# Recognition of hgdH by a nanobody

The starting design is a 121-residue nanobody (VHH) modelled against a surface formed mostly by loops of (R)-2-hydroxyglutarate dehydrogenase (hgdH) from Acidaminococcus fermentans.

Target sequence: MKVLCYGVRDVELPIFEACNKEFGYDIKCVPDYLNTKETAEMAAGFDAVILRGNCFANKQNLDIYKKLGVKYILTRTAGTDHIDKEYAKELGFPMAFVPRYSPNAIAELAVTQAMMLLRHTAYTTSRTAKKNFKVDAFMFSKEVRNCTVGVVGLGRIGRVAAQIFHGMGATVIGEDVFEIKGIEDYCTQVSLDEVLEKSDIITIHAPYIKENGAVVTRDFLKKMKDGAILVNCARGQLVDTEAVIEAVESGKLGGYGCDVLDGEASVFGKDLEGQKLENPLFEKLVDLYPRVLITPHLGSYTDEAVKNMVEVSYQNLKDLAETGDCPNKIK

Starting design: QVQLQESGGGLVQPGSSLRLSCAASGFDFSSLMMAWVRQAPGKGPEWVSSISHSGTRTMYATSVKGRFSISRDNPSKTLYLQMNSLRPEDSAVYYCARQRRVPEWWTYDYRGQGTQVTVSS

All structures and outcomes here are computed predictions, and no binding has been measured. Residues are numbered sequentially along each chain, without an antibody numbering scheme.

The nanobody's three binding loops, CDR1 to CDR3, gather around target V177 and F178, touching one or both through M33, S52, H53, R101 and W106. Nearby, binder D28, R57 and R101 form salt bridges with target K181, E175 and D176, respectively. Each round mutates the best design so far and is judged against it.

## 1. D28S

The D28S variant's predicted affinity for the target probably decreases. In CDR1, D28 pairs with target K181 but also lies near the like charge of target E179. Serine removes both attraction and repulsion and makes no lasting contact. New interactions elsewhere, including a salt bridge from binder E104 to target R156, seem not to compensate. D28 is kept.

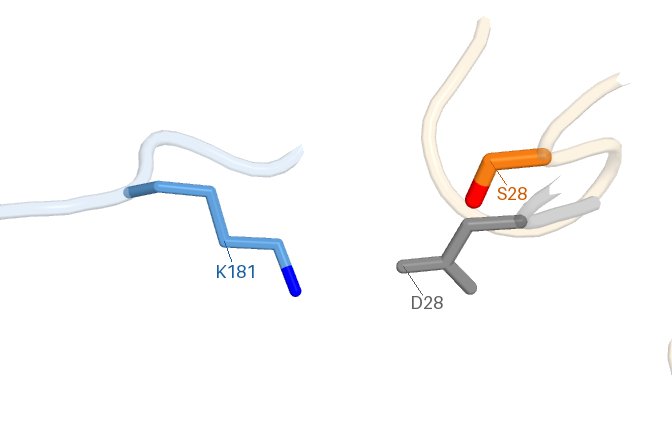
D28S beside target K181, with the old side chain gray, the new one orange and target residues blue. Dashes in these pictures mark polar contacts in a single prediction; the text counts only contacts that most of the models share.

## 2. S52Y

Variant S52Y, modelled against the target, shows a large loss in affinity. The small CDR2 serine rests against target V177, whereas the tyrosine variant cannot be placed reliably on the target. There may be too little room here for an aromatic ring. S52 stays.

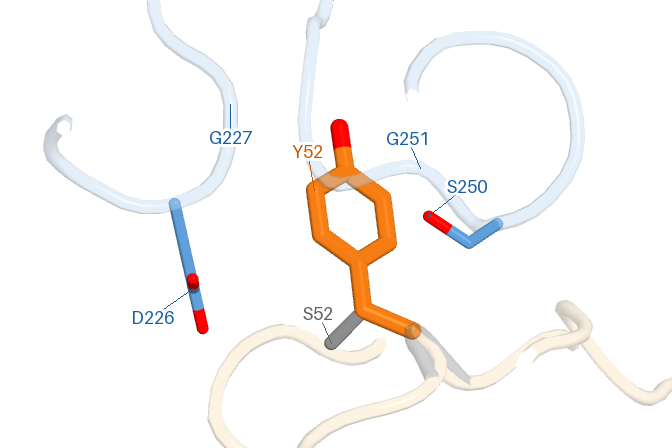
S52Y with target D226, G227, S250 and G251, the old binder overlaid on the new pose.

## 3. M59Y

With M59Y, predicted binding stays about where it was. Tyrosine lies against target N212, just as the CDR2 methionine does, so the ring finds no new partner. Elsewhere, binder S31 trades packing for a hydrogen bond with target E179, and binder E104 pairs with target R235, without evident net benefit. The mutation is not adopted.

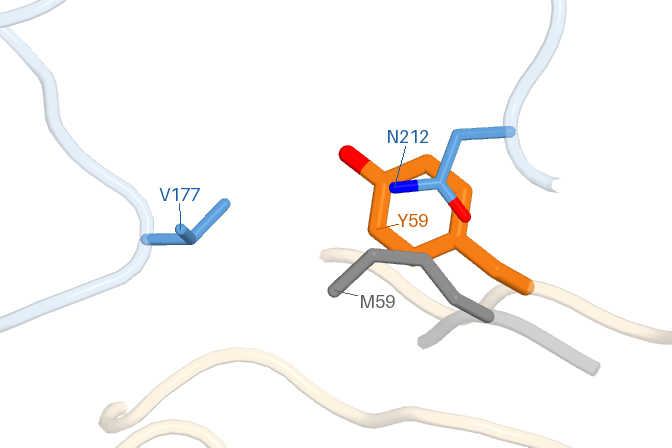
M59Y with target V177 and N212.

## 4. M59W

The M59W variant's predicted affinity increases. Tryptophan keeps the contact with target N212 and also reaches V177. Its larger ring system plausibly covers nonpolar surface that methionine and tyrosine miss. Binder S31 again gains its hydrogen bond to target E179, but that also accompanies M59Y, making the added reach the likelier explanation. M59W is carried forward.

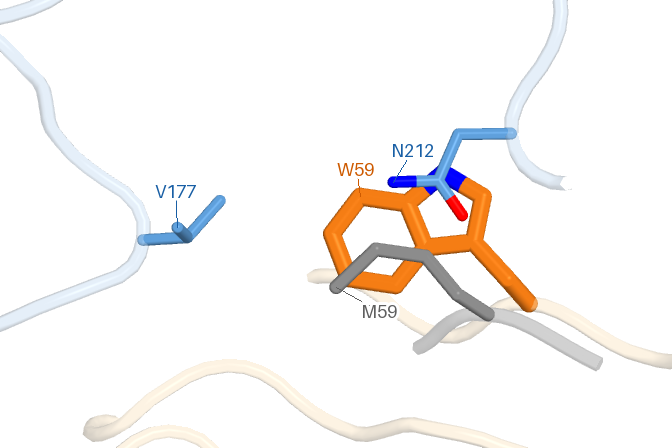
M59W with target V177 and N212.

## 5. H53N

Variant H53N shows a large loss in computed affinity. In CDR2, H53 makes a backbone-to-backbone hydrogen bond with target V177 and lies along V177, F178 and E179. With asparagine, no dependable binding arrangement emerges. Asparagine has the same backbone groups, which suggests that the histidine ring's fit helps hold this segment in place. H53 remains.

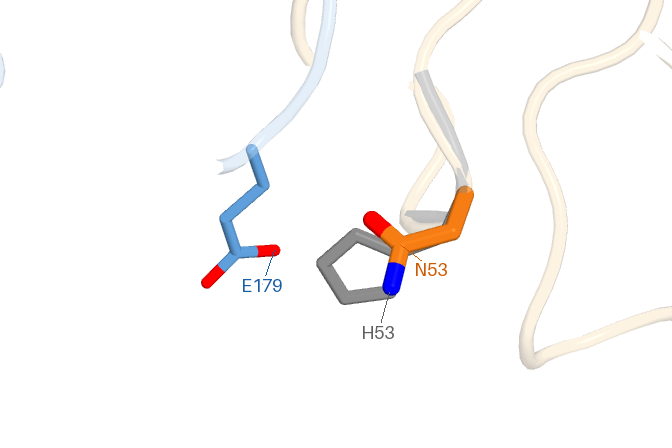
H53N with target E179, the old binder overlaid on the new pose.

## 6. S31A

When it comes to S31A, predicted binding gets much worse. In the best design so far, this CDR1 serine has both a backbone-to-backbone hydrogen bond and a further hydrogen bond with target E179. Alanine lacks only the hydroxyl, yet the nanobody's placement becomes uncertain. The hydroxyl therefore appears important as a partner for the glutamate, and S31 is retained.

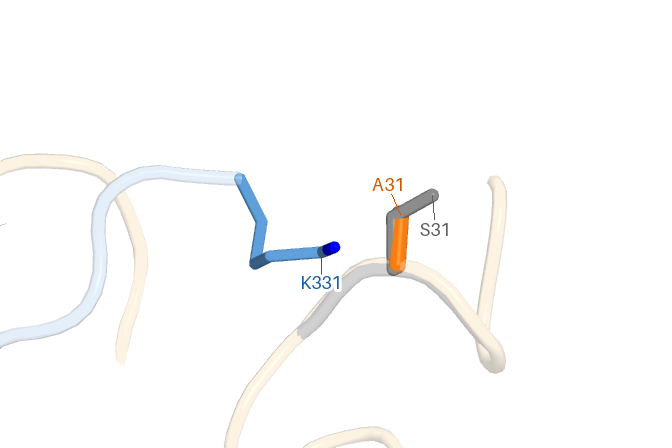
S31A with target K331, the old binder overlaid on the new pose.

## 7. S31L

The S31L variant's modelled affinity falls sharply. Leucine offers more nonpolar surface than alanine, but its side chain likewise cannot hydrogen-bond to target E179, and no convincing complex results. That small and large replacements both fail points to the missing hydroxyl, though leucine may also crowd the site. Serine stays.

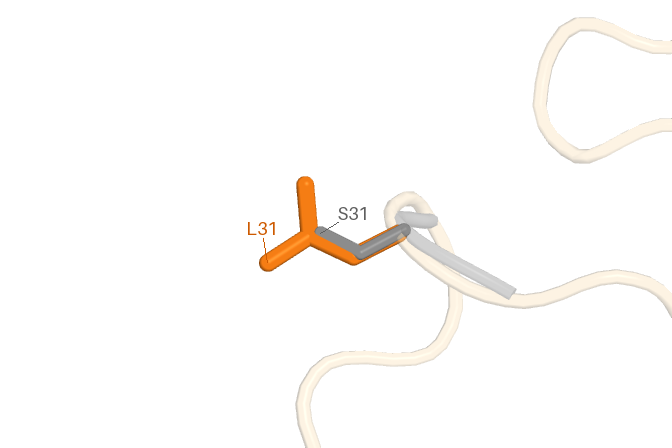
S31L, the old binder overlaid on the new pose, with no target residue near enough to draw.

## 8. Q99R

Variant Q99R, modelled against the target, shows a gain in affinity. The CDR3 glutamine only grazes target F178. Arginine, longer and positively charged, forms a salt bridge with target E211, and binder W59 gains a hydrogen bond to the backbone of neighbouring target N212. Together these plausibly secure the edge of the site. Q99R joins M59W in the best design so far.

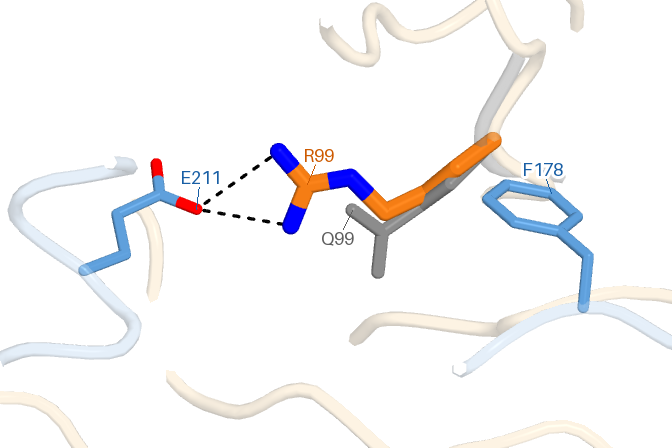
Q99R with target F178 and E211.

## 9. W105S

With W105S, predicted binding is essentially unchanged. This CDR3 tryptophan, initially against target F97, by now rests on I209. Serine only brushes target P207 and I209, while binder E104 picks up a contact with target A78. The large ring seems to contribute little on balance, even though it touches the target. The mutation is not carried forward.

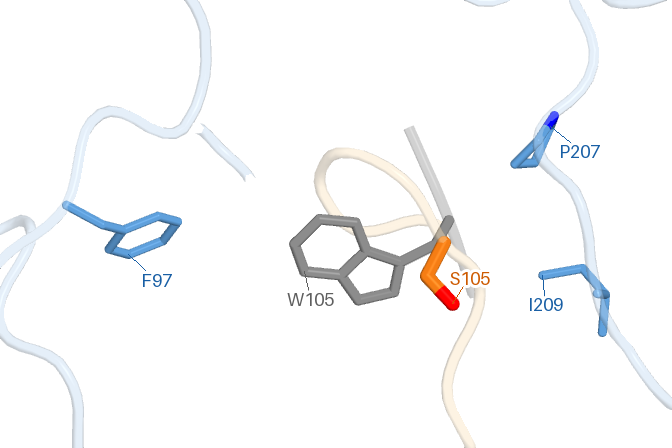
W105S with target F97, P207 and I209.

## 10. M33N

The M33N variant's predicted affinity drops steeply. In CDR1, the flexible, nonpolar methionine fits against target V177 and F178. With the shorter, polar asparagine, the nanobody has no well-defined position. An amide is probably a poor cover for these hydrophobic side chains, which offer no hydrogen bonds to replace those it makes with water. M33 is kept.

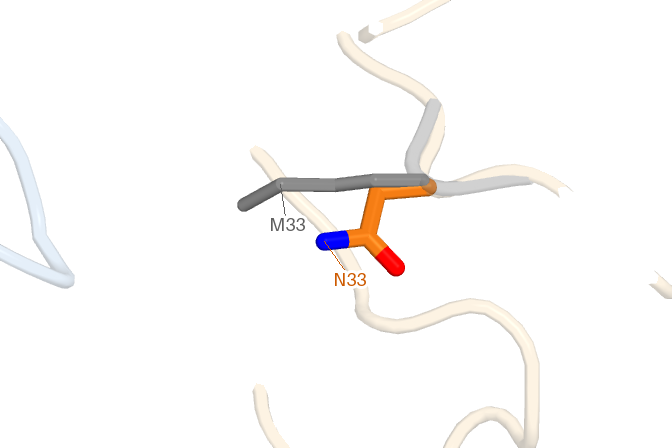
M33N, the old binder overlaid on the new pose, with no target residue near enough to draw.

## 11. W105N

Variant W105N shows a slight gain in computed affinity. Where tryptophan presses against target I209, asparagine makes only glancing contact, and no new interaction appears. The contacts do not explain the gain, although the result agrees with W105S that bulk is dispensable here. W105N is carried forward with M59W and Q99R.

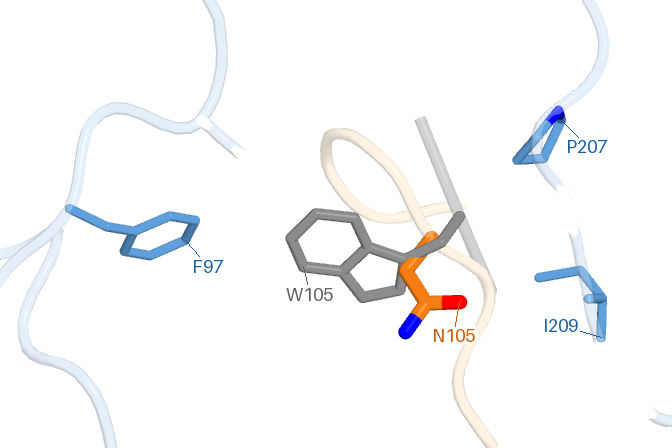
W105N with target F97, P207 and I209.

## 12. S31M and R57D

With S31M and R57D together, predicted binding gets far worse. Methionine removes the serine hydroxyl beside target E179. In CDR2, R57 lies against target E175 and L192 and forms a salt bridge with the former, so aspartate would bring like charges together. The variant has no trustworthy placement. Either mutation could be responsible, and the earlier losses at binder position 31 caution against blaming charge reversal alone. Neither is kept.

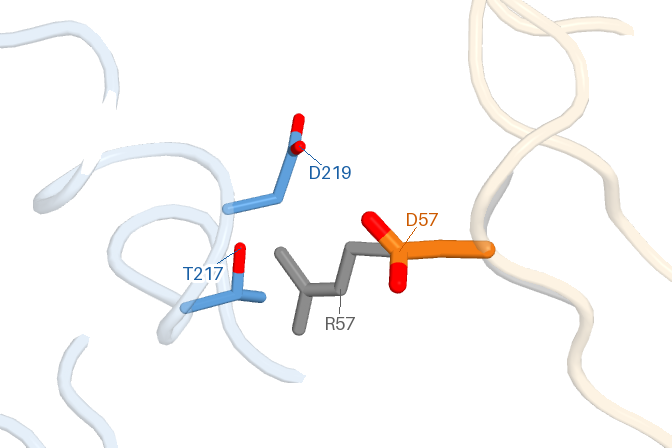
R57D with target T217 and D219, the old binder overlaid on the new pose.

## 13. H53L and W106H

The predicted affinity of the variant with H53L and W106H decreases greatly. Leucine replaces the ring that lies along target V177, F178 and E179. Histidine puts a smaller, more polar ring where the CDR3 tryptophan spans target V177, F178, P207 and I209. The resulting complex is too uncertain to interpret. Both mutations may disturb the same hydrophobic patch, but their effects cannot be separated, and both are set aside.

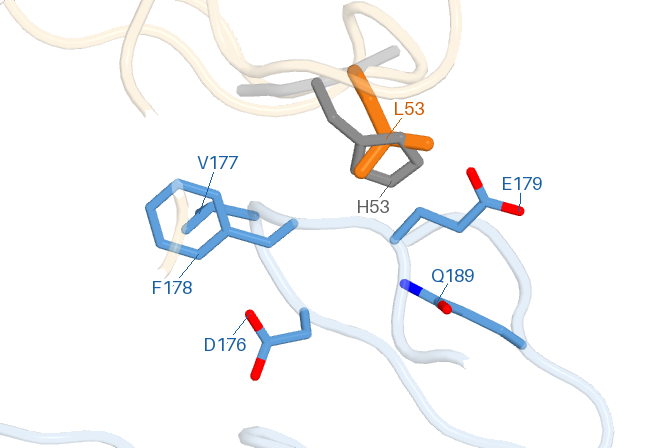
H53L with target D176, V177, F178, E179 and Q189.

## 14. H53N

Variant H53N, now modelled with Q99R and W105N also present, again shows a large loss in affinity. Histidine's backbone hydrogen bond to target V177 and its packing along V177 to E179 give way to an unsettled pose. The improvements elsewhere apparently cannot substitute for this fit, so H53 stays.

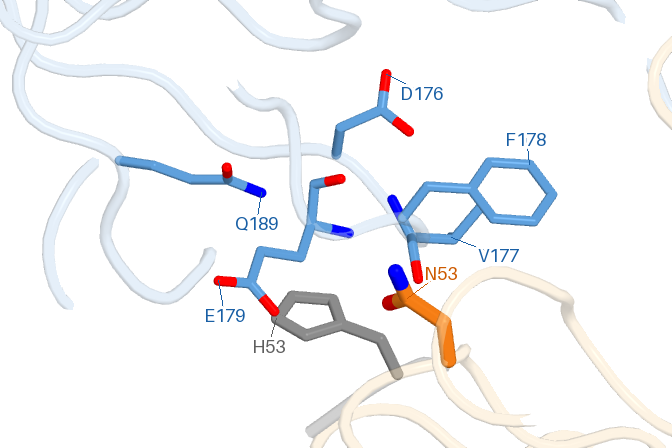
H53N with target D176, V177, F178, E179 and Q189.

## What this target wants from a binder

The best design overall carries M59W, Q99R and W105N. It is predicted to bind far better than the starting design, with a confidently modelled interface.

Final design: QVQLQESGGGLVQPGSSLRLSCAASGFDFSSLMMAWVRQAPGKGPEWVSSISHSGTRTWYATSVKGRFSISRDNPSKTLYLQMNSLRPEDSAVYYCARRRRVPENWTYDYRGQGTQVTVSS

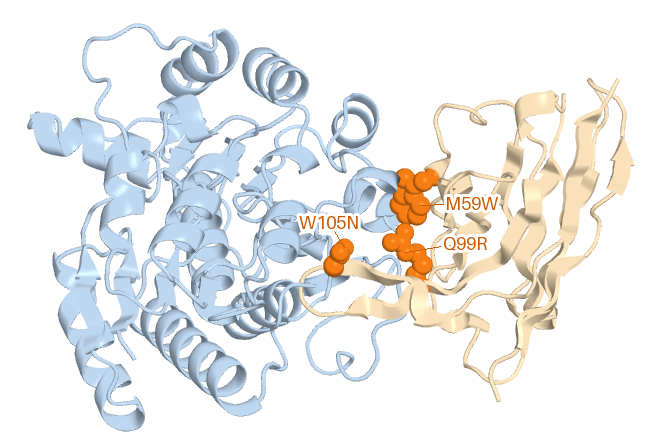
The final complex, with the target pale blue, the binder pale orange and the side chains from M59W, Q99R and W105N as orange spheres.

The predictions favor close packing around target V177 and F178. Single mutations support methionine at binder position 33, a small residue at 52, histidine at 53 and tryptophan at 59. Binder W106 covers the same patch, though it is never tested alone.

Around this core, they favor partners for the target's acidic residues: a serine hydroxyl at binder position 31 for E179, and arginine at 99 for E211. Binder R57 and R101 pair with target E175 and D176, although their individual contributions are not isolated. Binder D28, opposite target K181, is probably worth keeping, while position 105 accepts a smaller polar residue, with a slight preference for asparagine.

The changes to avoid, by these predictions, are nonpolar replacements at binder position 31, a bulky ring at 52, and asparagine at 33 or 53.